# Reading a nanobody interface on a fungal thioredoxin domain

A histidine in the short stretch between two cysteines was the landmark of this site on a thioredoxin domain-containing protein from Agaricomycetidae. Around it lay basic side chains, prolines and exposed loop backbone.

Target sequence: MPIRTLEKPNLSELVGVPEKYIIFYSSVVDGELWCPHCRNVENRVRDTFSGADAPALLVVYVGDRPSWKTPEAAYRKAPWSVTGVPTLIKLDSEGKEVARVTAEKILEEVDELIR

Starting nanobody: QVQLVESGGGLVQPGGSLRLSCAASGSSISDLDMGWYRQAPGKQRELVAHIDYDGSTNYADSVKGRFTISRDNAKNTVYLQMNSLKPEDTAVYYCNEADYVTDGGNIVYTPPYYSWGQGTQVTVSS

Computed backbone of the complex, before any changes:
Amino acid sequence: MPIRTLEKPNLSELVGVPEKYIIFYSSVVDGELWCPHCRNVENRVRDTFSGADAPALLVVYVGDRPSWKTPEAAYRKAPWSVTGVPTLIKLDSEGKEVARVTAEKILEEVDELIR
Amino acid sequence: QVQLVESGGGLVQPGGSLRLSCAASGSSISDLDMGWYRQAPGKQRELVAHIDYDGSTNYADSVKGRFTISRDNAKNTVYLQMNSLKPEDTAVYYCNEADYVTDGGNIVYTPPYYSWGQGTQVTVSS
């Protein structure tokens, strides 16, 4: 399945998405994800979700550092309630969250999560 | 992964000084907001000093004017200079990421992602 990306923060674009895996990353600033936690997992996540039998992944960028570091950041609000990046969320067939994994724990847990 | 190692604690008399070091390895902390925390027996861990990636600082009221947080990004290290120490400063001191947001003018701290290190014991006793 292709990896789809959403570049600009917009809650409405996450309603009813077909992907059952969503990862929230910091946005790209000066050529790289501004958050080092995101950079640390990016290649592993890409490799995991690029396989021919991999489930669909939606990559969501949360904004630059100033816009993320406020309570008004879009994805900090319900229903996603993201408290930090990266955050990988697994949805059930009805679009309800059933698990989330944050930061470098993604490196350890992503294989089990997608099983 | 980033590993954080605290050092510099010890036994000191009231009014004394200590300088704590937090050495990070495995990844750079230069892009991170960092903090020093402490936990006394039977109490919750609390943030006592915070330094943003750009060098801006903030302190808990109980340590303001006595403690100074600093960073040396070239050494991947955060420091806490503790002066005029009091018995109530007795605790295990930890460093970690200090990610936070503001809500209605109040600072709301989010838990750090990195695993806690062992910390370094500071004991202020006569």

All structures and outcomes here were computed from models of the interface, not measured. Numbering runs sequentially along each chain and follows no antibody scheme. Each candidate was built on the best design so far, called the reference, and compared with it.

## CDR1, CDR2 and the basic patch

The first candidate combined S27H and D33E in CDR1, and it ranked lower. His27 gave up a glancing contact with target Asn40. Asp33 had formed a salt bridge with target Lys69, and the longer Glu33 reached target Arg65 as well. That looked like a gain, so the contacts did not readily explain the result.

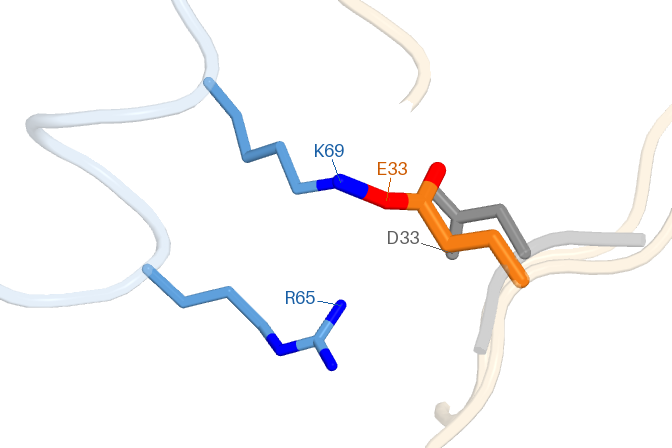
D33E beside target Arg65 and Lys69, with the old side chain gray, the new one orange and target residues blue. Throughout, dashed lines are the polar contacts of just the one model drawn; the text follows the consensus of the predictions, so the two can differ.

Predicted affinity fell with L32I, Y53R and D103T, one mutation in each CDR. Ile32 and Thr103 still rested on target Pro36 and Pro71, respectively. Tyr53 had lain against target Arg65, and Arg53 put a positive charge there while hydrogen bonding to the backbone of target Trp34. Binder Asp31 also lost its backbone hydrogen bond to Arg65. Repulsion between the arginines plausibly contributed.

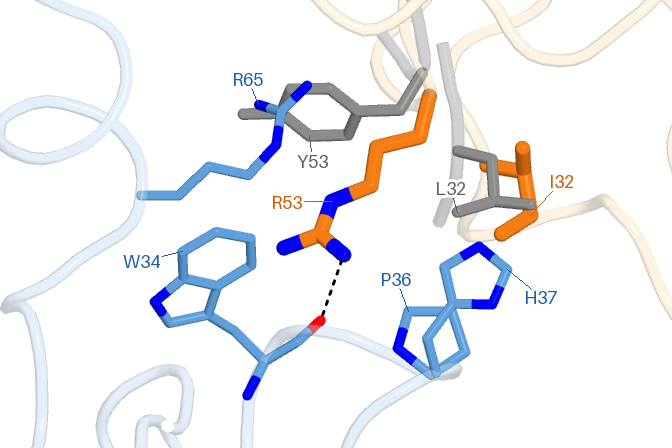
Y53R and L32I among target Trp34, Pro36, His37 and Arg65.

D99T, in CDR3, left the ranking about unchanged and was not kept. The salt bridge from Asp99 to target Lys69 disappeared, as did the contact of binder Val101 with target Arg76. Perhaps that bridge mattered little because binder Asp33 also paired with Lys69.

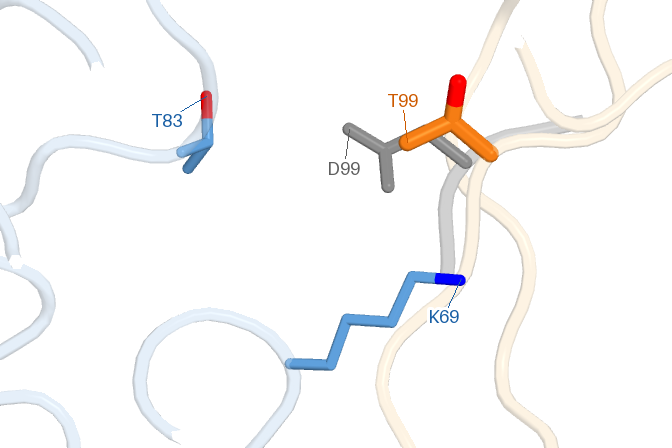
D99T with target Lys69 and Thr83.

## CDR3 along Thr83 and Arg76 of the target

G104D, T110Y and P111H, all in CDR3, were together computed to be favorable and became the reference. Pro111 had had no stable partner, whereas His111 leaned on target Thr83. Neither Asp104 nor Tyr110 engaged the target steadily. Elsewhere, binder Asp99 settled against Thr83 and binder Tyr100 against target Lys69. Exchanging a flexible glycine and a rigid proline may have reshaped the loop, though no single mutation could be credited.

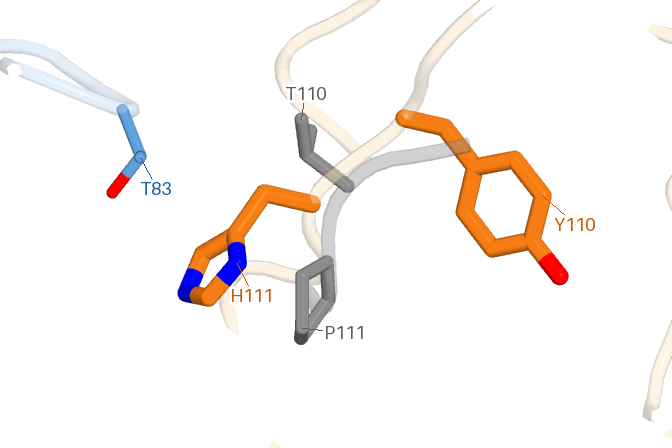
P111H and T110Y near target Thr83.

The candidate carrying Y53D, D99Y and V101E ranked far lower. It could not be placed reliably on the target, leaving only the old contacts as evidence. In this reference, Asp99 hydrogen bonded to target Trp68 and paired with target Arg76, while Val101 nestled among target Lys69, Thr70, Pro71 and Arg76. Bulk at 99 and charge at 101 may have fitted poorly, and the ring against target Arg65 was gone too.

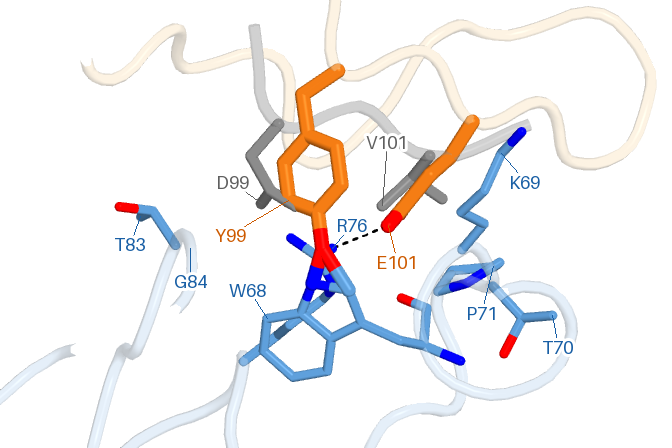
D99Y and V101E with target Trp68, Lys69, Pro71, Arg76 and Thr83.

## Around His37 and Arg39 of the target

Y113M, in CDR3, was expected to hurt badly. Tyr113 had packed against target His37 and Ala103 and hydrogen bonded to the backbone of target Val85. Methionine, flexible and lacking a hydroxyl, kept only the His37 contact.

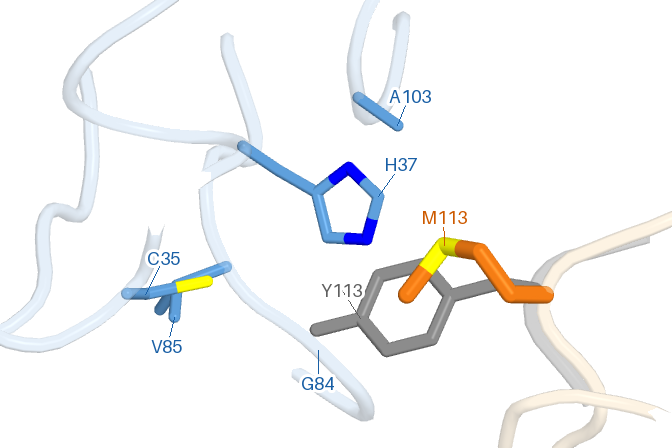
Y113M beside target His37, Gly84, Val85 and Ala103.

With D31N in CDR1 and S56L in CDR2, predicted affinity fell sharply. Asp31 had sat against target Pro36 and formed a salt bridge with target Arg39, but neutral Asn31 only grazed them. Binder Asp99 and Tyr100 also lost packing. Position 56 had no steady partner before or after, which made the missing charge the likelier cause.

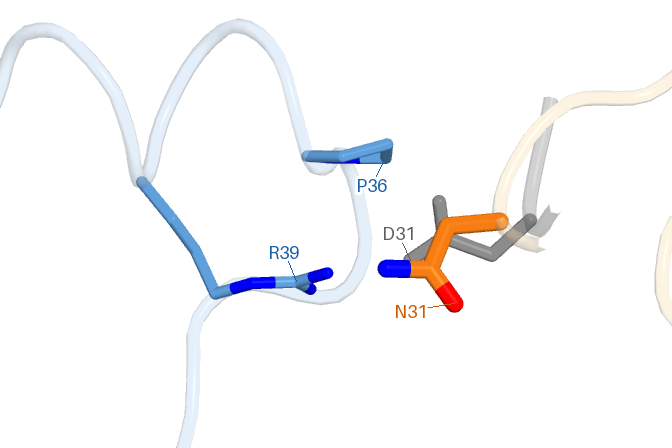
D31N with target Pro36 and Arg39.

Y113F ranked lower. Phenylalanine packed broadly across target His37, Gly84, Val85, Thr102 and Ala103, but could not hydrogen bond to the Val85 backbone. Among other shifts, binder Thr102 lost its backbone bond to target Lys69. The penalty was smaller than for methionine, suggesting that ring and hydroxyl each contributed.

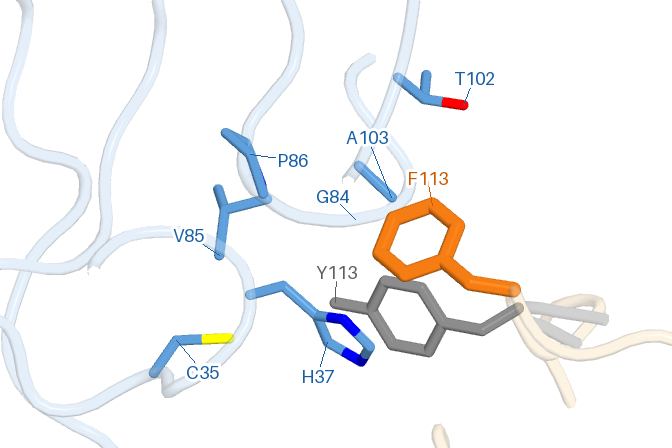
Y113F among target His37, Gly84, Val85, Thr102 and Ala103.

Pairing Y113L with Y114K was computed to be strongly unfavorable. Leu113 only skimmed the surface the tyrosine had covered, and Lys114 lost the light touch of Tyr114 on target His37. Binder Asp99 also came away from target Trp68, Thr83 and Gly84. This fitted a preference for an aromatic ring at 113, although lysine near a basic site may have added to the cost.

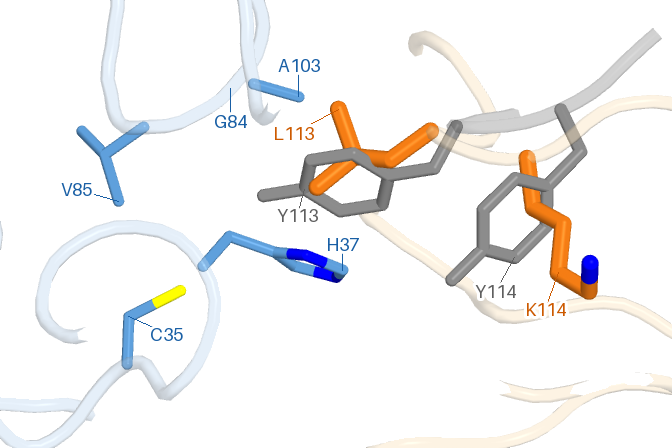
Y113L and Y114K near target His37, Gly84, Val85 and Ala103.

## CDR1 and the middle of CDR3

D31R, D99L and T102Y together ranked far lower. No dependable bound arrangement emerged. The mutations removed the acidic partners of target Arg39 and Arg76 and put a positive charge where Asp31 had faced Arg39, so poorer charge complementarity was a reasonable suspect.

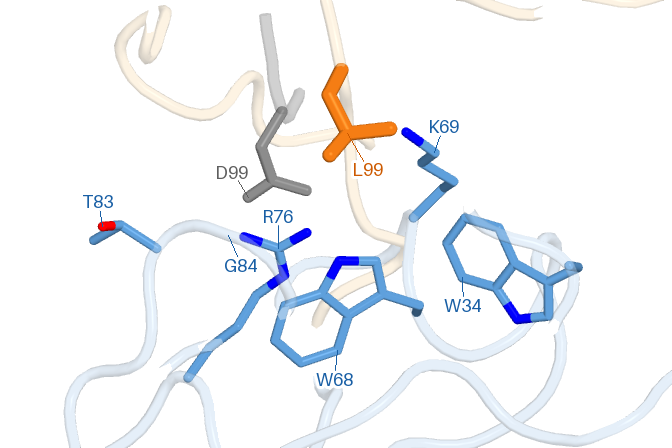
D99L laid onto the reference's pose, with target Trp68, Lys69, Arg76 and Thr83.

Predicted affinity rose with T102K and Y109L, and both CDR3 mutations were carried forward. Lys102 kept the threonine's backbone-to-backbone hydrogen bond with target Lys69, a bond that needs no particular side chain. Leu109 lost a faint contact with target Arg76, while binder Asp103 gained packing on target Pro71. These small shifts did not clearly account for the gain.

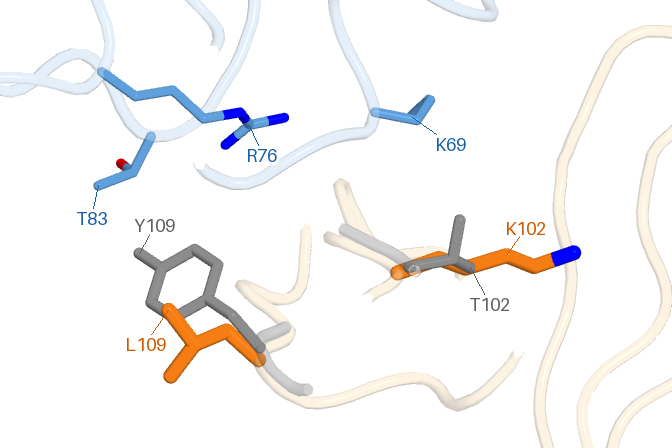
T102K and Y109L with target Lys69, Arg76 and Thr83.

H111T was expected to help and joined the reference. Histidine and threonine both lay against target Thr83, so the contacts offered no explanation. The smaller, beta-branched side chain may have fitted more easily or steadied the loop.

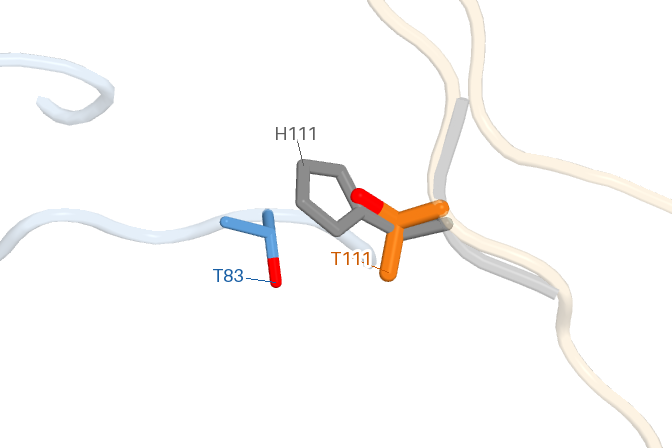
H111T beside target Thr83.

The combination of Y53A and Y100W was computed to be unfavorable. Trp100 packed against target Lys69, which tyrosine had only brushed in this reference, and binder Asp33 gained a salt bridge to target Arg65. Ala53, however, scarcely reached Arg65. Losing the ring there probably outweighed the gains, since aromatic faces suit arginine's flat, charged head.

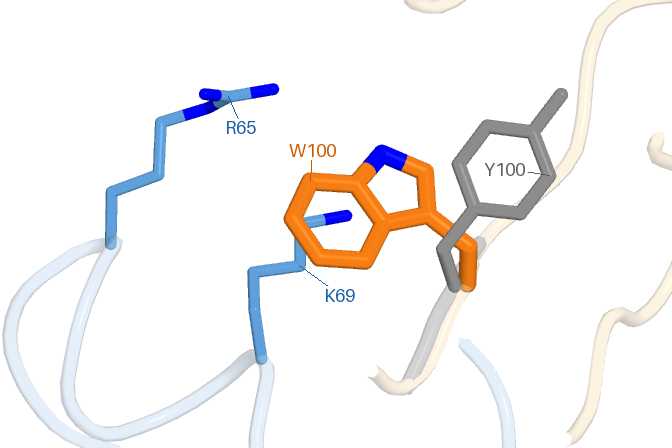
Y100W with target Arg65 and Lys69.

V101N made predicted affinity fall steeply. Valine had fitted against target Thr70, Pro71 and Arg76, whereas asparagine retained only Thr70. Binder Asp99 lost its hold on target Trp68, Thr83 and Gly84, and binder Asp31 came near the like-charged target Glu32. New contacts from binder Tyr110 to Arg76 did not compensate. A polar amide apparently suited this proline-lined spot poorly.

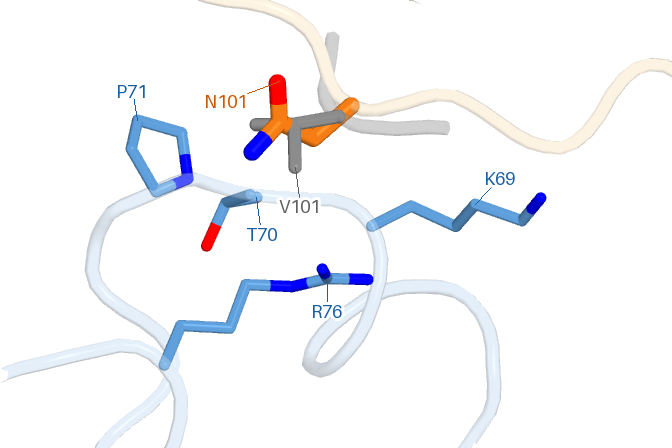
V101N among target Lys69, Thr70, Pro71 and Arg76.

A candidate with D99V, V101Q and Y114S ranked far lower. Its position on the target was too uncertain to interpret. It had given up the charge facing target Arg76, the nonpolar side chain on target Pro71 and a ring against target His37, and any of these could have mattered.

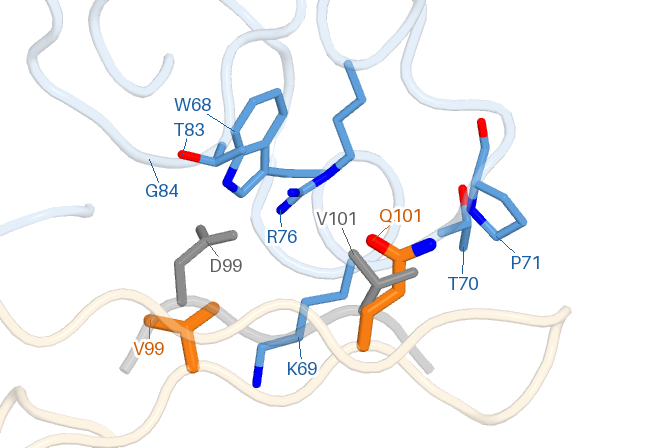
V101Q and D99V with target Trp68, Thr70, Pro71, Arg76 and Thr83.

D31H, E97R and Y113N were together expected to hurt severely. Modelling again produced no trustworthy complex. In the reference, CDR3's Glu97 had hydrogen bonded to target His37, Tyr113 had lain against the same histidine, and Asp31 had paired with target Arg39. Changing all three probably dismantled that side of the interface.

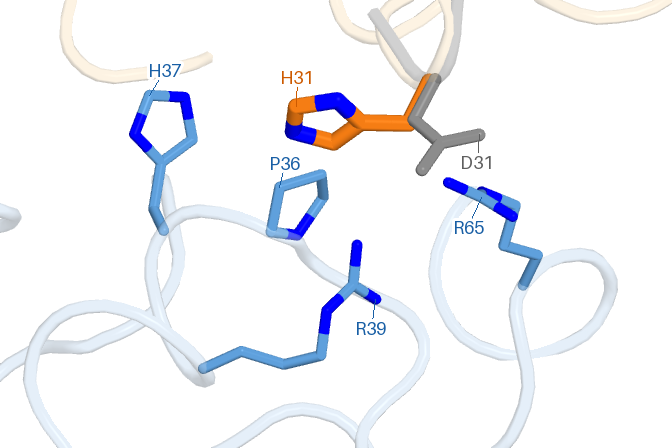
D31H laid onto the reference's pose, with target Pro36, His37, Arg39 and Arg65.

## The whole interface

The best design was the H111T candidate, which ranked far higher than the start and had a confidently predicted interface. Relative to the starting nanobody, it carried T102K, G104D, Y109L, T110Y and P111T.

Final nanobody: QVQLVESGGGLVQPGGSLRLSCAASGSSISDLDMGWYRQAPGKQRELVAHIDYDGSTNYADSVKGRFTISRDNAKNTVYLQMNSLKPEDTAVYYCNEADYVKDDGNIVLYTPYYSWGQGTQVTVSS

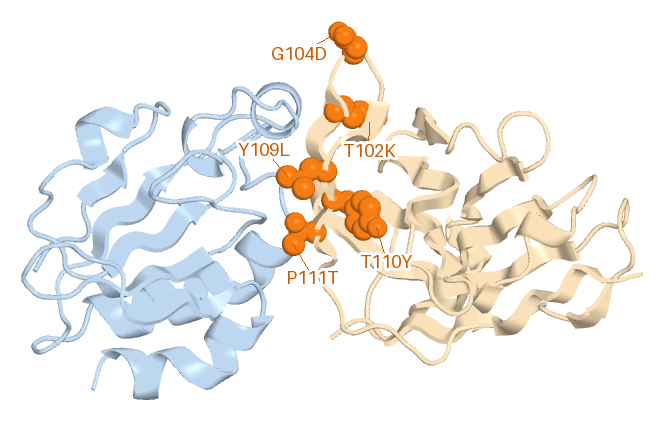
The final complex, with the target pale blue, the binder pale orange and side chains that differ from the start as orange spheres.

The predictions favored acidic binder residues opposite the target's basic ones: Asp31 at Arg39, Asp33 at Lys69 and Asp99 at Arg76. The case for Asp99 was uncertain, because threonine was tolerated in the starting design and later replacements came with other mutations. Binder Tyr53 against target Arg65, and binder Glu97 and Tyr114 at target His37, also looked worth keeping, though none was mutated alone.

The clearest preferences were for tyrosine at binder position 113, with its ring on target His37 and a hydrogen bond to the Val85 backbone, and for compact, nonpolar valine at 101, against target Pro71. Gains came from the CDR3 stretch between those anchors, including threonine over histidine at 111. The predictions favored tuning that stretch while avoiding a polar residue at 101, a nonaromatic one at 113, loss of the acid at 31, and positive charges facing the target's arginines.